# Designing a Minibinder Against a DUF695 Domain

A protein surface that mixes charged and hydrophobic side chains poses a chemical problem: a partner must cover the nonpolar groups without stranding nearby charges away from water. The largely helical site considered here, on a DUF695 domain-containing protein from Hyphomicrobiales, places phenylalanines and a leucine among arginines and acidic residues. All structures and binding effects described below come from prediction rather than measurement.

Target sequence: MRRKGELSRAAIDHGWPFQVALPTEDERGERLRFDRDAERFCRGLHLSLAPRQHHVCRDDKWWTIYCFAEAEHAERFRKAFDGVPFDPRERGKGRSWMKWEASPKHRGP

Starting binder, a helical protein of 89 residues: SFSLSEEEASAVARKALSLPLEESRRLIRGIGRVAKGNLELAKRLVRAAVRHAEDEELAMRIALTIARAFELSEEETEKLLQILNKHYS

Structure prediction before any mutation:
Amino acid sequence: MRRKGELSRAAIDHGWPFQVALPTEDERGERLRFDRDAERFCRGLHLSLAPRQHHVCRDDKWWTIYCFAEAEHAERFRKAFDGVPFDPRERGKGRSWMKWEASPKHRGP
Amino acid sequence: SFSLSEEEASAVARKALSLPLEESRRLIRGIGRVAKGNLELAKRLVRAAVRHAEDEELAMRIALTIARAFELSEEETEKLLQILNKHYS
Repeated sequence: MRRKGELSRAAIDHGWPFQVALPTEDERGERLRFDRDAERFCRGLHLSLAPRQHHVCRDDKWWTIYCFAEAEHAERFRKAFDGVPFDPRERGKGRSWMKWEASPKHRGP
Repeated sequence: SFSLSEEEASAVARKALSLPLEESRRLIRGIGRVAKGNLELAKRLVRAAVRHAEDEELAMRIALTIARAFELSEEETEKLLQILNKHYS
């Protein structure tokens, strides 16, 4: 169940479709500090970062997904942090919703 | 006690800017281990970084890396970021 006032993942994917994956730090303290650095980076450069990040898992590694409203902003962030582009359609379905699945099958509307 | 001349700080900044991301972070973390809390050295490094950086994004990443490596407070980190704001405004 989504917490009150929290945007859904679908709403974020709609409003902030340009997304970048960075490896999540294993150590909790470093993870929290990096999250703060990423937020400060975006705020200082006026990048259109979504109000929430989300996480996906691939090959037993956790990734943090930073979502942007503009493609240029996502690319600036990606370049600065050596990130990987993330397509929301590469996210798993149902009980696999936290999985990052490479090369989703082509199923258009 | 640990200190860098202006020329040395400039050389360090240019090296950090030219290195790949992880190597740049390791260089800065190494300095941070002997310069913890040294706001004046951090400012010197950031001033040198903004002079030599190709873009604001690189300068911002380097400044934040310095702030963390030197274990600076929130207030001290804001002082470093003000250097960027003045330079790029």

Binder helix 4 runs across the site, placing Met60 and Leu64 against target Phe41. Leu21 in helix 2 meets target Phe81, while acidic residues in helix 5 pair with target Arg40. Each variant is made from, and compared with, the best design so far, called the template.

## 1. L64F

L64F is predicted to weaken binding. In the template, Leu64 of helix 4 packs against target Asp37, Arg40 and Phe41. With phenylalanine there, the binder cannot be placed reliably on the target. Both side chains are hydrophobic, so the likely difficulty is fitting a larger, rigid ring into this space.

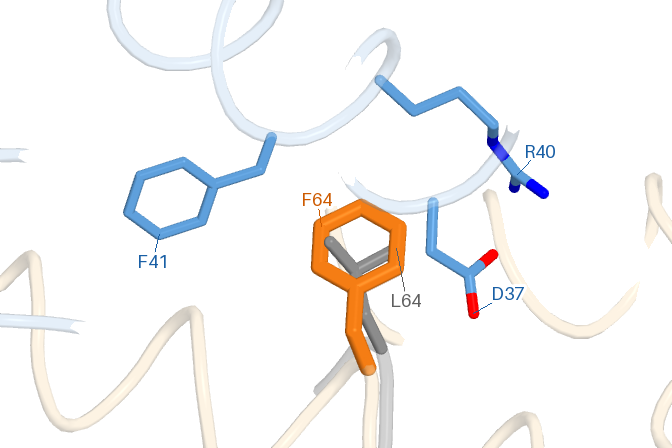
L64F beside target Asp37, Arg40 and Phe41, with the old side chain gray, the new one orange and target residues blue. Only one of the repeated predictions is pictured each time, with dashes for its possible hydrogen bonds; the description keeps to bonds found in a majority of the models.

## 2. E56V + A69G + E74D

Predicted affinity increases with E56V + A69G + E74D. In helix 4, Val56 keeps the contact that glutamate made with target Leu45, now offering a wholly nonpolar side chain, while position 69 has no persistent target contact before or after. In helix 5, Asp74 retains the salt bridge to target Arg40 and also packs against and pairs with target Arg36. Elsewhere, binder Leu81 comes to rest on target Arg40, and binder Arg61 loses its hydrogen bond to the backbone of target Ala80.

Better hydrophobic matching and added charge pairing are both plausible causes, but their contributions cannot be separated. This variant becomes the template.

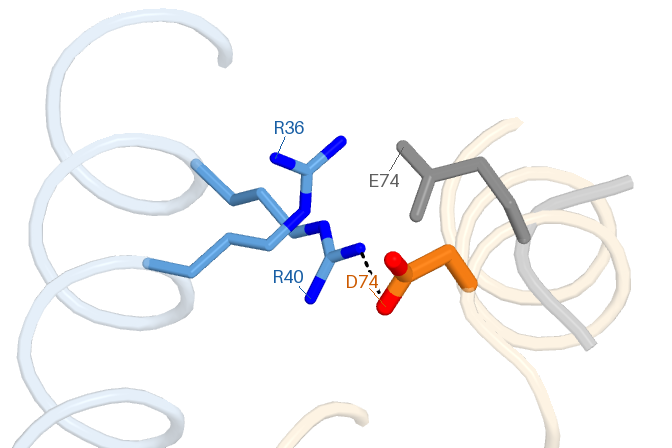
E74D shown with target Arg36 and Arg40.

## 3. L21G

L21G is expected to reduce affinity. Leu21 in helix 2 lies against target Phe81, and the glycine variant has no well-defined bound arrangement. Removing the side chain presumably leaves the target's ring uncovered, and glycine may also loosen the helix.

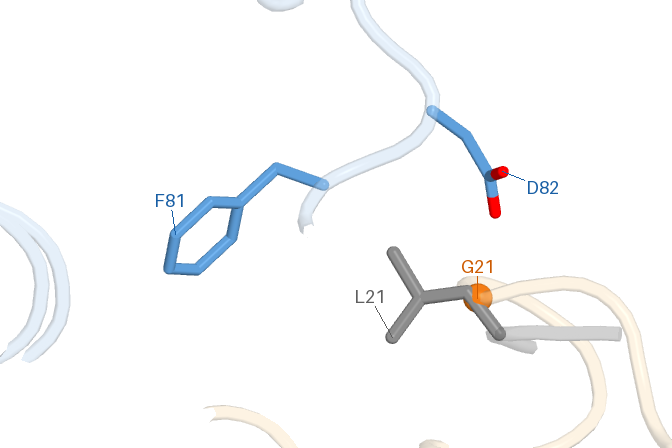
L21G shown with target Phe81 and Asp82.

## 4. E57G + M60L + D74F

A large predicted loss follows E57G + M60L + D74F. In the template, Glu57 packs against target Phe41 and Arg76 and forms a salt bridge with the latter. Met60 covers target Phe41, Gly44 and Leu45, and Asp74 pairs with target Arg36 and Arg40. The variant yields no dependable complex. It removes acids that complement the target's arginines and replaces a flexible side chain with a branched one, and any of these changes could be responsible.

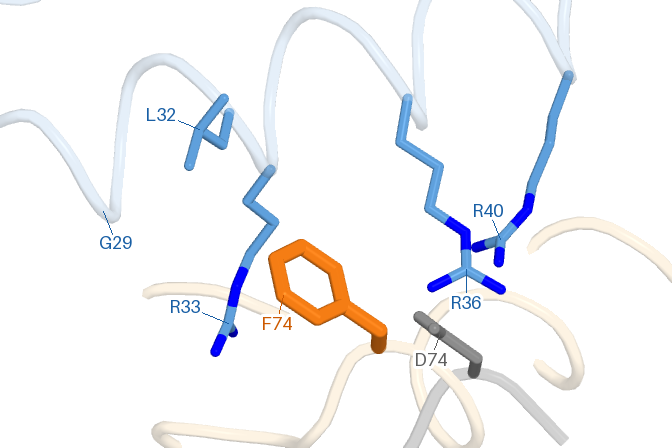
D74F among target Gly29, Leu32, Arg33, Arg36 and Arg40.

## 5. L64R

L64R is predicted to weaken binding greatly. Where leucine fitted against target Asp37, Arg40 and Phe41, arginine leaves the binder's placement uncertain. Although Asp37 might seem a suitable partner, the new positive charge would also lie near Arg40 and the nonpolar ring of Phe41, probably a poor exchange for hydrophobic packing.

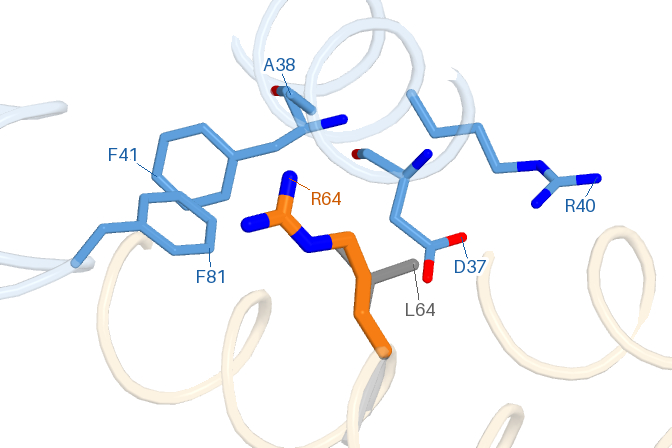
L64R laid onto the template's pose, with target Asp37, Ala38, Arg40, Phe41 and Phe81.

## 6. I62V

I62V is expected to enhance affinity. Neither isoleucine nor valine at this helix 4 position makes a lasting contact with the target, but neighboring binder Arg61 regains its hydrogen bond to the backbone of target Ala80. The smaller side chain may let the helix settle differently, although the contacts do not establish how. The mutation is carried forward in the template.

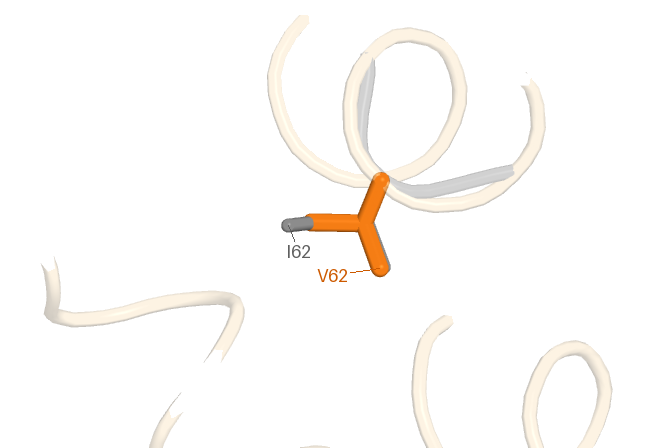
I62V, with no target residue close enough to be drawn.

## 7. R61I

Predicted affinity decreases with R61I. Isoleucine at this helix 4 position still touches target Phe81 but cannot reproduce arginine's hydrogen bond to target Ala80. Helix 2 is affected too: the backbone hydrogen bond between binder Leu21 and target Asp82 disappears, as does the salt bridge from binder Arg25 to target Glu25. These wider losses suggest that a short, β-branched side chain disturbs the local fit.

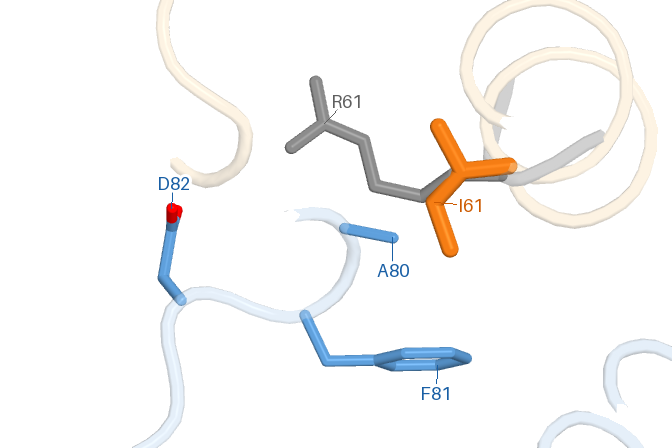
R61I shown with target Ala80, Phe81 and Asp82.

## 8. V56R

V56R brings a predicted loss of affinity. Arginine packs against target Leu45 just as valine does, so the contacts alone do not explain the result. A positive charge may be poorly suited to a spot beside a leucine and near target Arg76.

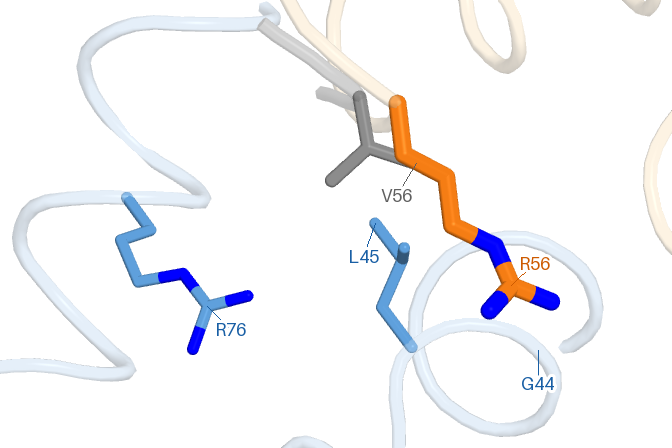
V56R shown with target Gly44, Leu45 and Arg76.

## 9. L21F

L21F is predicted to strengthen binding substantially. Phe21 preserves leucine's contact with target Phe81 and the backbone hydrogen bond to target Asp82, and it also reaches target Phe34. Binder Arg29 gains a salt bridge to target Glu30, while binder Glu78 loses one to target Arg43.

The larger ring probably fills out an aromatic cluster that leucine only partly covers. Together with L21G, this suggests that nonpolar surface is valuable at this position. Phe21 joins the template.

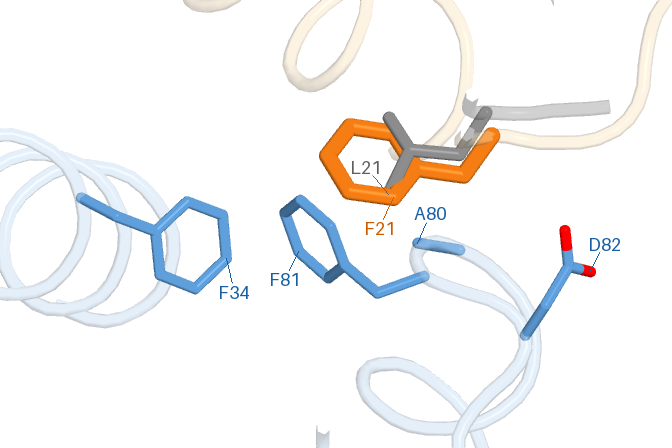
L21F shown with target Phe34, Ala80, Phe81 and Asp82.

## 10. E22K

E22K leaves predicted affinity essentially unchanged. Glu22 in helix 2 has no regular partner on the target, and lysine merely brushes target Pro23. Reversing a charge at the rim of the interface apparently matters little, and the template is retained.

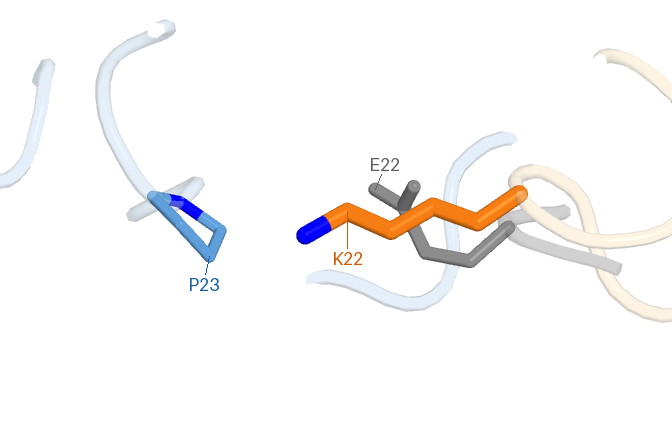
E22K shown with target Pro23.

## 11. R61M

R61M produces neither a clear predicted gain nor a loss. Methionine gives up the hydrogen bond to target Ala80 but packs against both Ala80 and Phe81, and binder Phe21 adds contact with target Asp82. The hydrogen bond thus seems dispensable in this template. Methionine is long and unbranched like arginine, which may explain why it fares better than isoleucine, although that variant lacked Phe21. The template keeps Arg61.

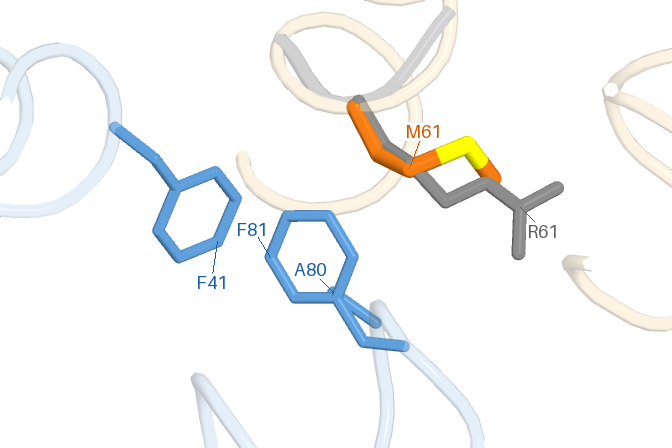
R61M shown with target Phe41, Ala80 and Phe81.

## 12. S10V + R14K + K86E

Predicted binding stays about the same with S10V + R14K + K86E. Positions 10 and 14 in helix 1 and position 86 in helix 5 make no sustained target contact in either design, which is consistent with the neutral result. None of these mutations is kept.

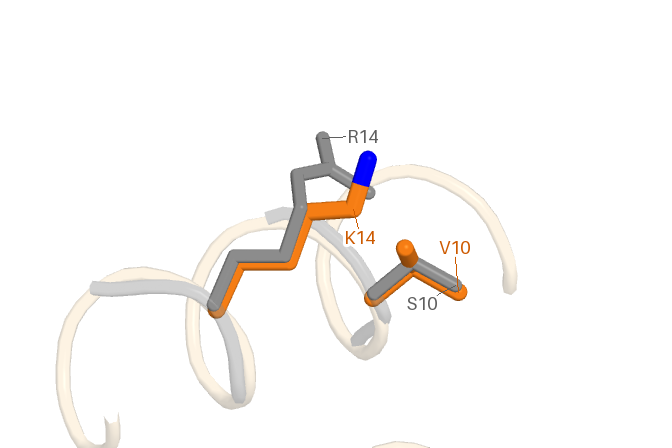
S10V and R14K, with no target residue near enough to be drawn.

## 13. L64K

L64K is expected to reduce affinity sharply. Leu64 rests on target Arg40 and Phe41 in the current template, and lysine leaves the binder without a convincing binding mode. As with arginine, a positive charge in this nonpolar contact is the likely cause. The milder predicted loss with phenylalanine suggests that charge is more damaging here than extra bulk.

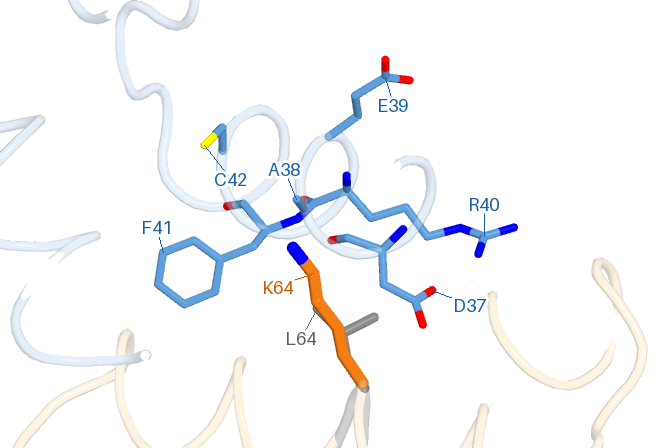
L64K laid onto the template's pose, with target residues including Asp37, Arg40 and Phe41.

## 14. A42G

A42G has no appreciable effect on predicted affinity. This helix 3 position does not engage the target as either alanine or glycine, so removing a methyl group has no evident consequence for the interface. The template keeps alanine.

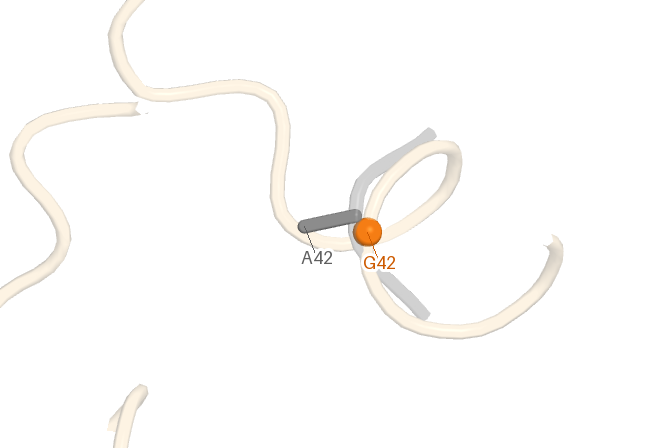
A42G, with no target residue close enough to appear.

## 15. P20A + F21Y + R61K

Predicted affinity decreases steeply with P20A + F21Y + R61K. Ala20, in the loop before helix 2, only grazes target Asp82, as proline did. Tyr21 retains the contacts with target Phe34 and Phe81 and the backbone hydrogen bond to Asp82. Lys61 packs against target Ala80 but loses arginine's hydrogen bond to it and the contact with Phe81. Meanwhile, binder Arg68 gains salt bridges to target Glu25 and Glu30 and no longer lies near the like charge of target Arg40.

These contacts do not readily account for so large an effect. A hydroxyl in the aromatic cluster, poorer coverage of Phe81 or a more flexible loop could each contribute, and no mutation can be singled out.

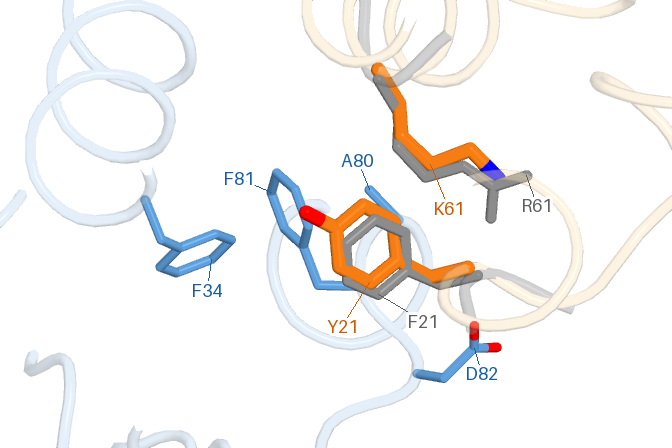
F21Y and R61K shown with target Phe34, Ala80, Phe81 and Asp82.

## 16. F21H + T77Y + E78Q

F21H + T77Y + E78Q is predicted to weaken binding. His21 keeps the same target partners as phenylalanine, Phe34, Phe81 and Asp82, but presents a smaller, more polar ring. In helix 5, Tyr77 lies against target Arg40 as threonine did, whereas neutral Gln78 loses glutamate's salt bridge to that arginine. Binder Arg68 again pairs with target Glu30 and is no longer close to Arg40. The polar ring and the missing salt bridge are both reasonable explanations, but neither is isolated.

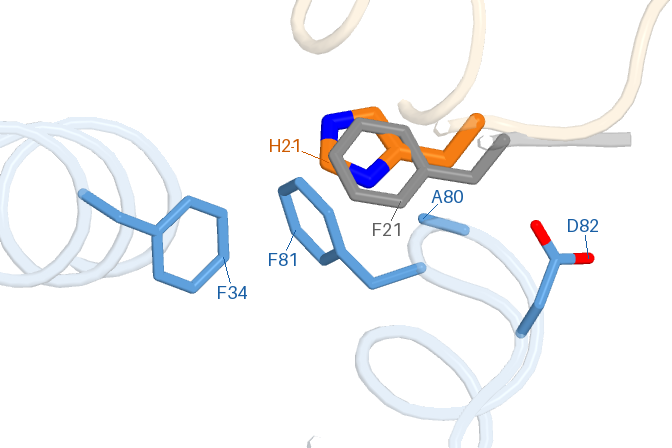
F21H shown with target Phe34, Ala80, Phe81 and Asp82.

## What the target wants from a binder

The best design is variant 9, which carries L21F + E56V + I62V + A69G + E74D. Its interface is modelled with confidence, and it shows a large predicted gain in affinity over the starting binder.

Final sequence: SFSLSEEEASAVARKALSLPFEESRRLIRGIGRVAKGNLELAKRLVRAAVRHAEDVELAMRVALTIARGFELSDEETEKLLQILNKHYS

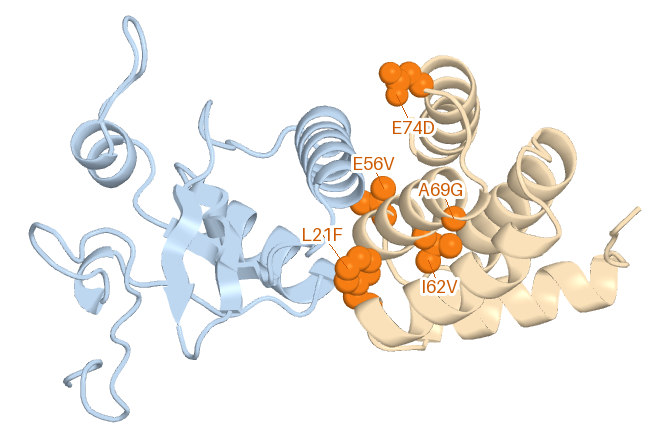
The final complex, with the target pale blue, the binder pale orange and the side chains that differ from the start as orange spheres.

The predictions favor a hydrophobic center with specific shapes. Binder position 21 does best with phenylalanine against target Phe34 and Phe81, whereas position 64 prefers leucine against target Arg40 and Phe41. Met60 and Val56 extend the nonpolar contact to target Leu45, although the value of Met60 is not tested alone. Position 61 accepts a long, unbranched arginine or methionine beside target Ala80 and Phe81, and the smaller valine is favored at position 62, apparently indirectly.

Around this center, the favored design matches the target's charges. Binder Glu57 pairs with target Arg76, Asp74 with Arg36 and Arg40, and Glu78 with Arg40. Binder Arg25, Arg29 and Arg68 meet target Glu25, Glu30 and Asp37, respectively. The individual worth of these pairs remains uncertain, since the acids change only in combinations and these arginines are never mutated.

The predictions argue against positive charge or an aromatic ring at position 64, glycine at 21, isoleucine at 61 and arginine at 56. More tentatively, they favor avoiding polar rings at position 21 and preserving the acids that face the target's arginines.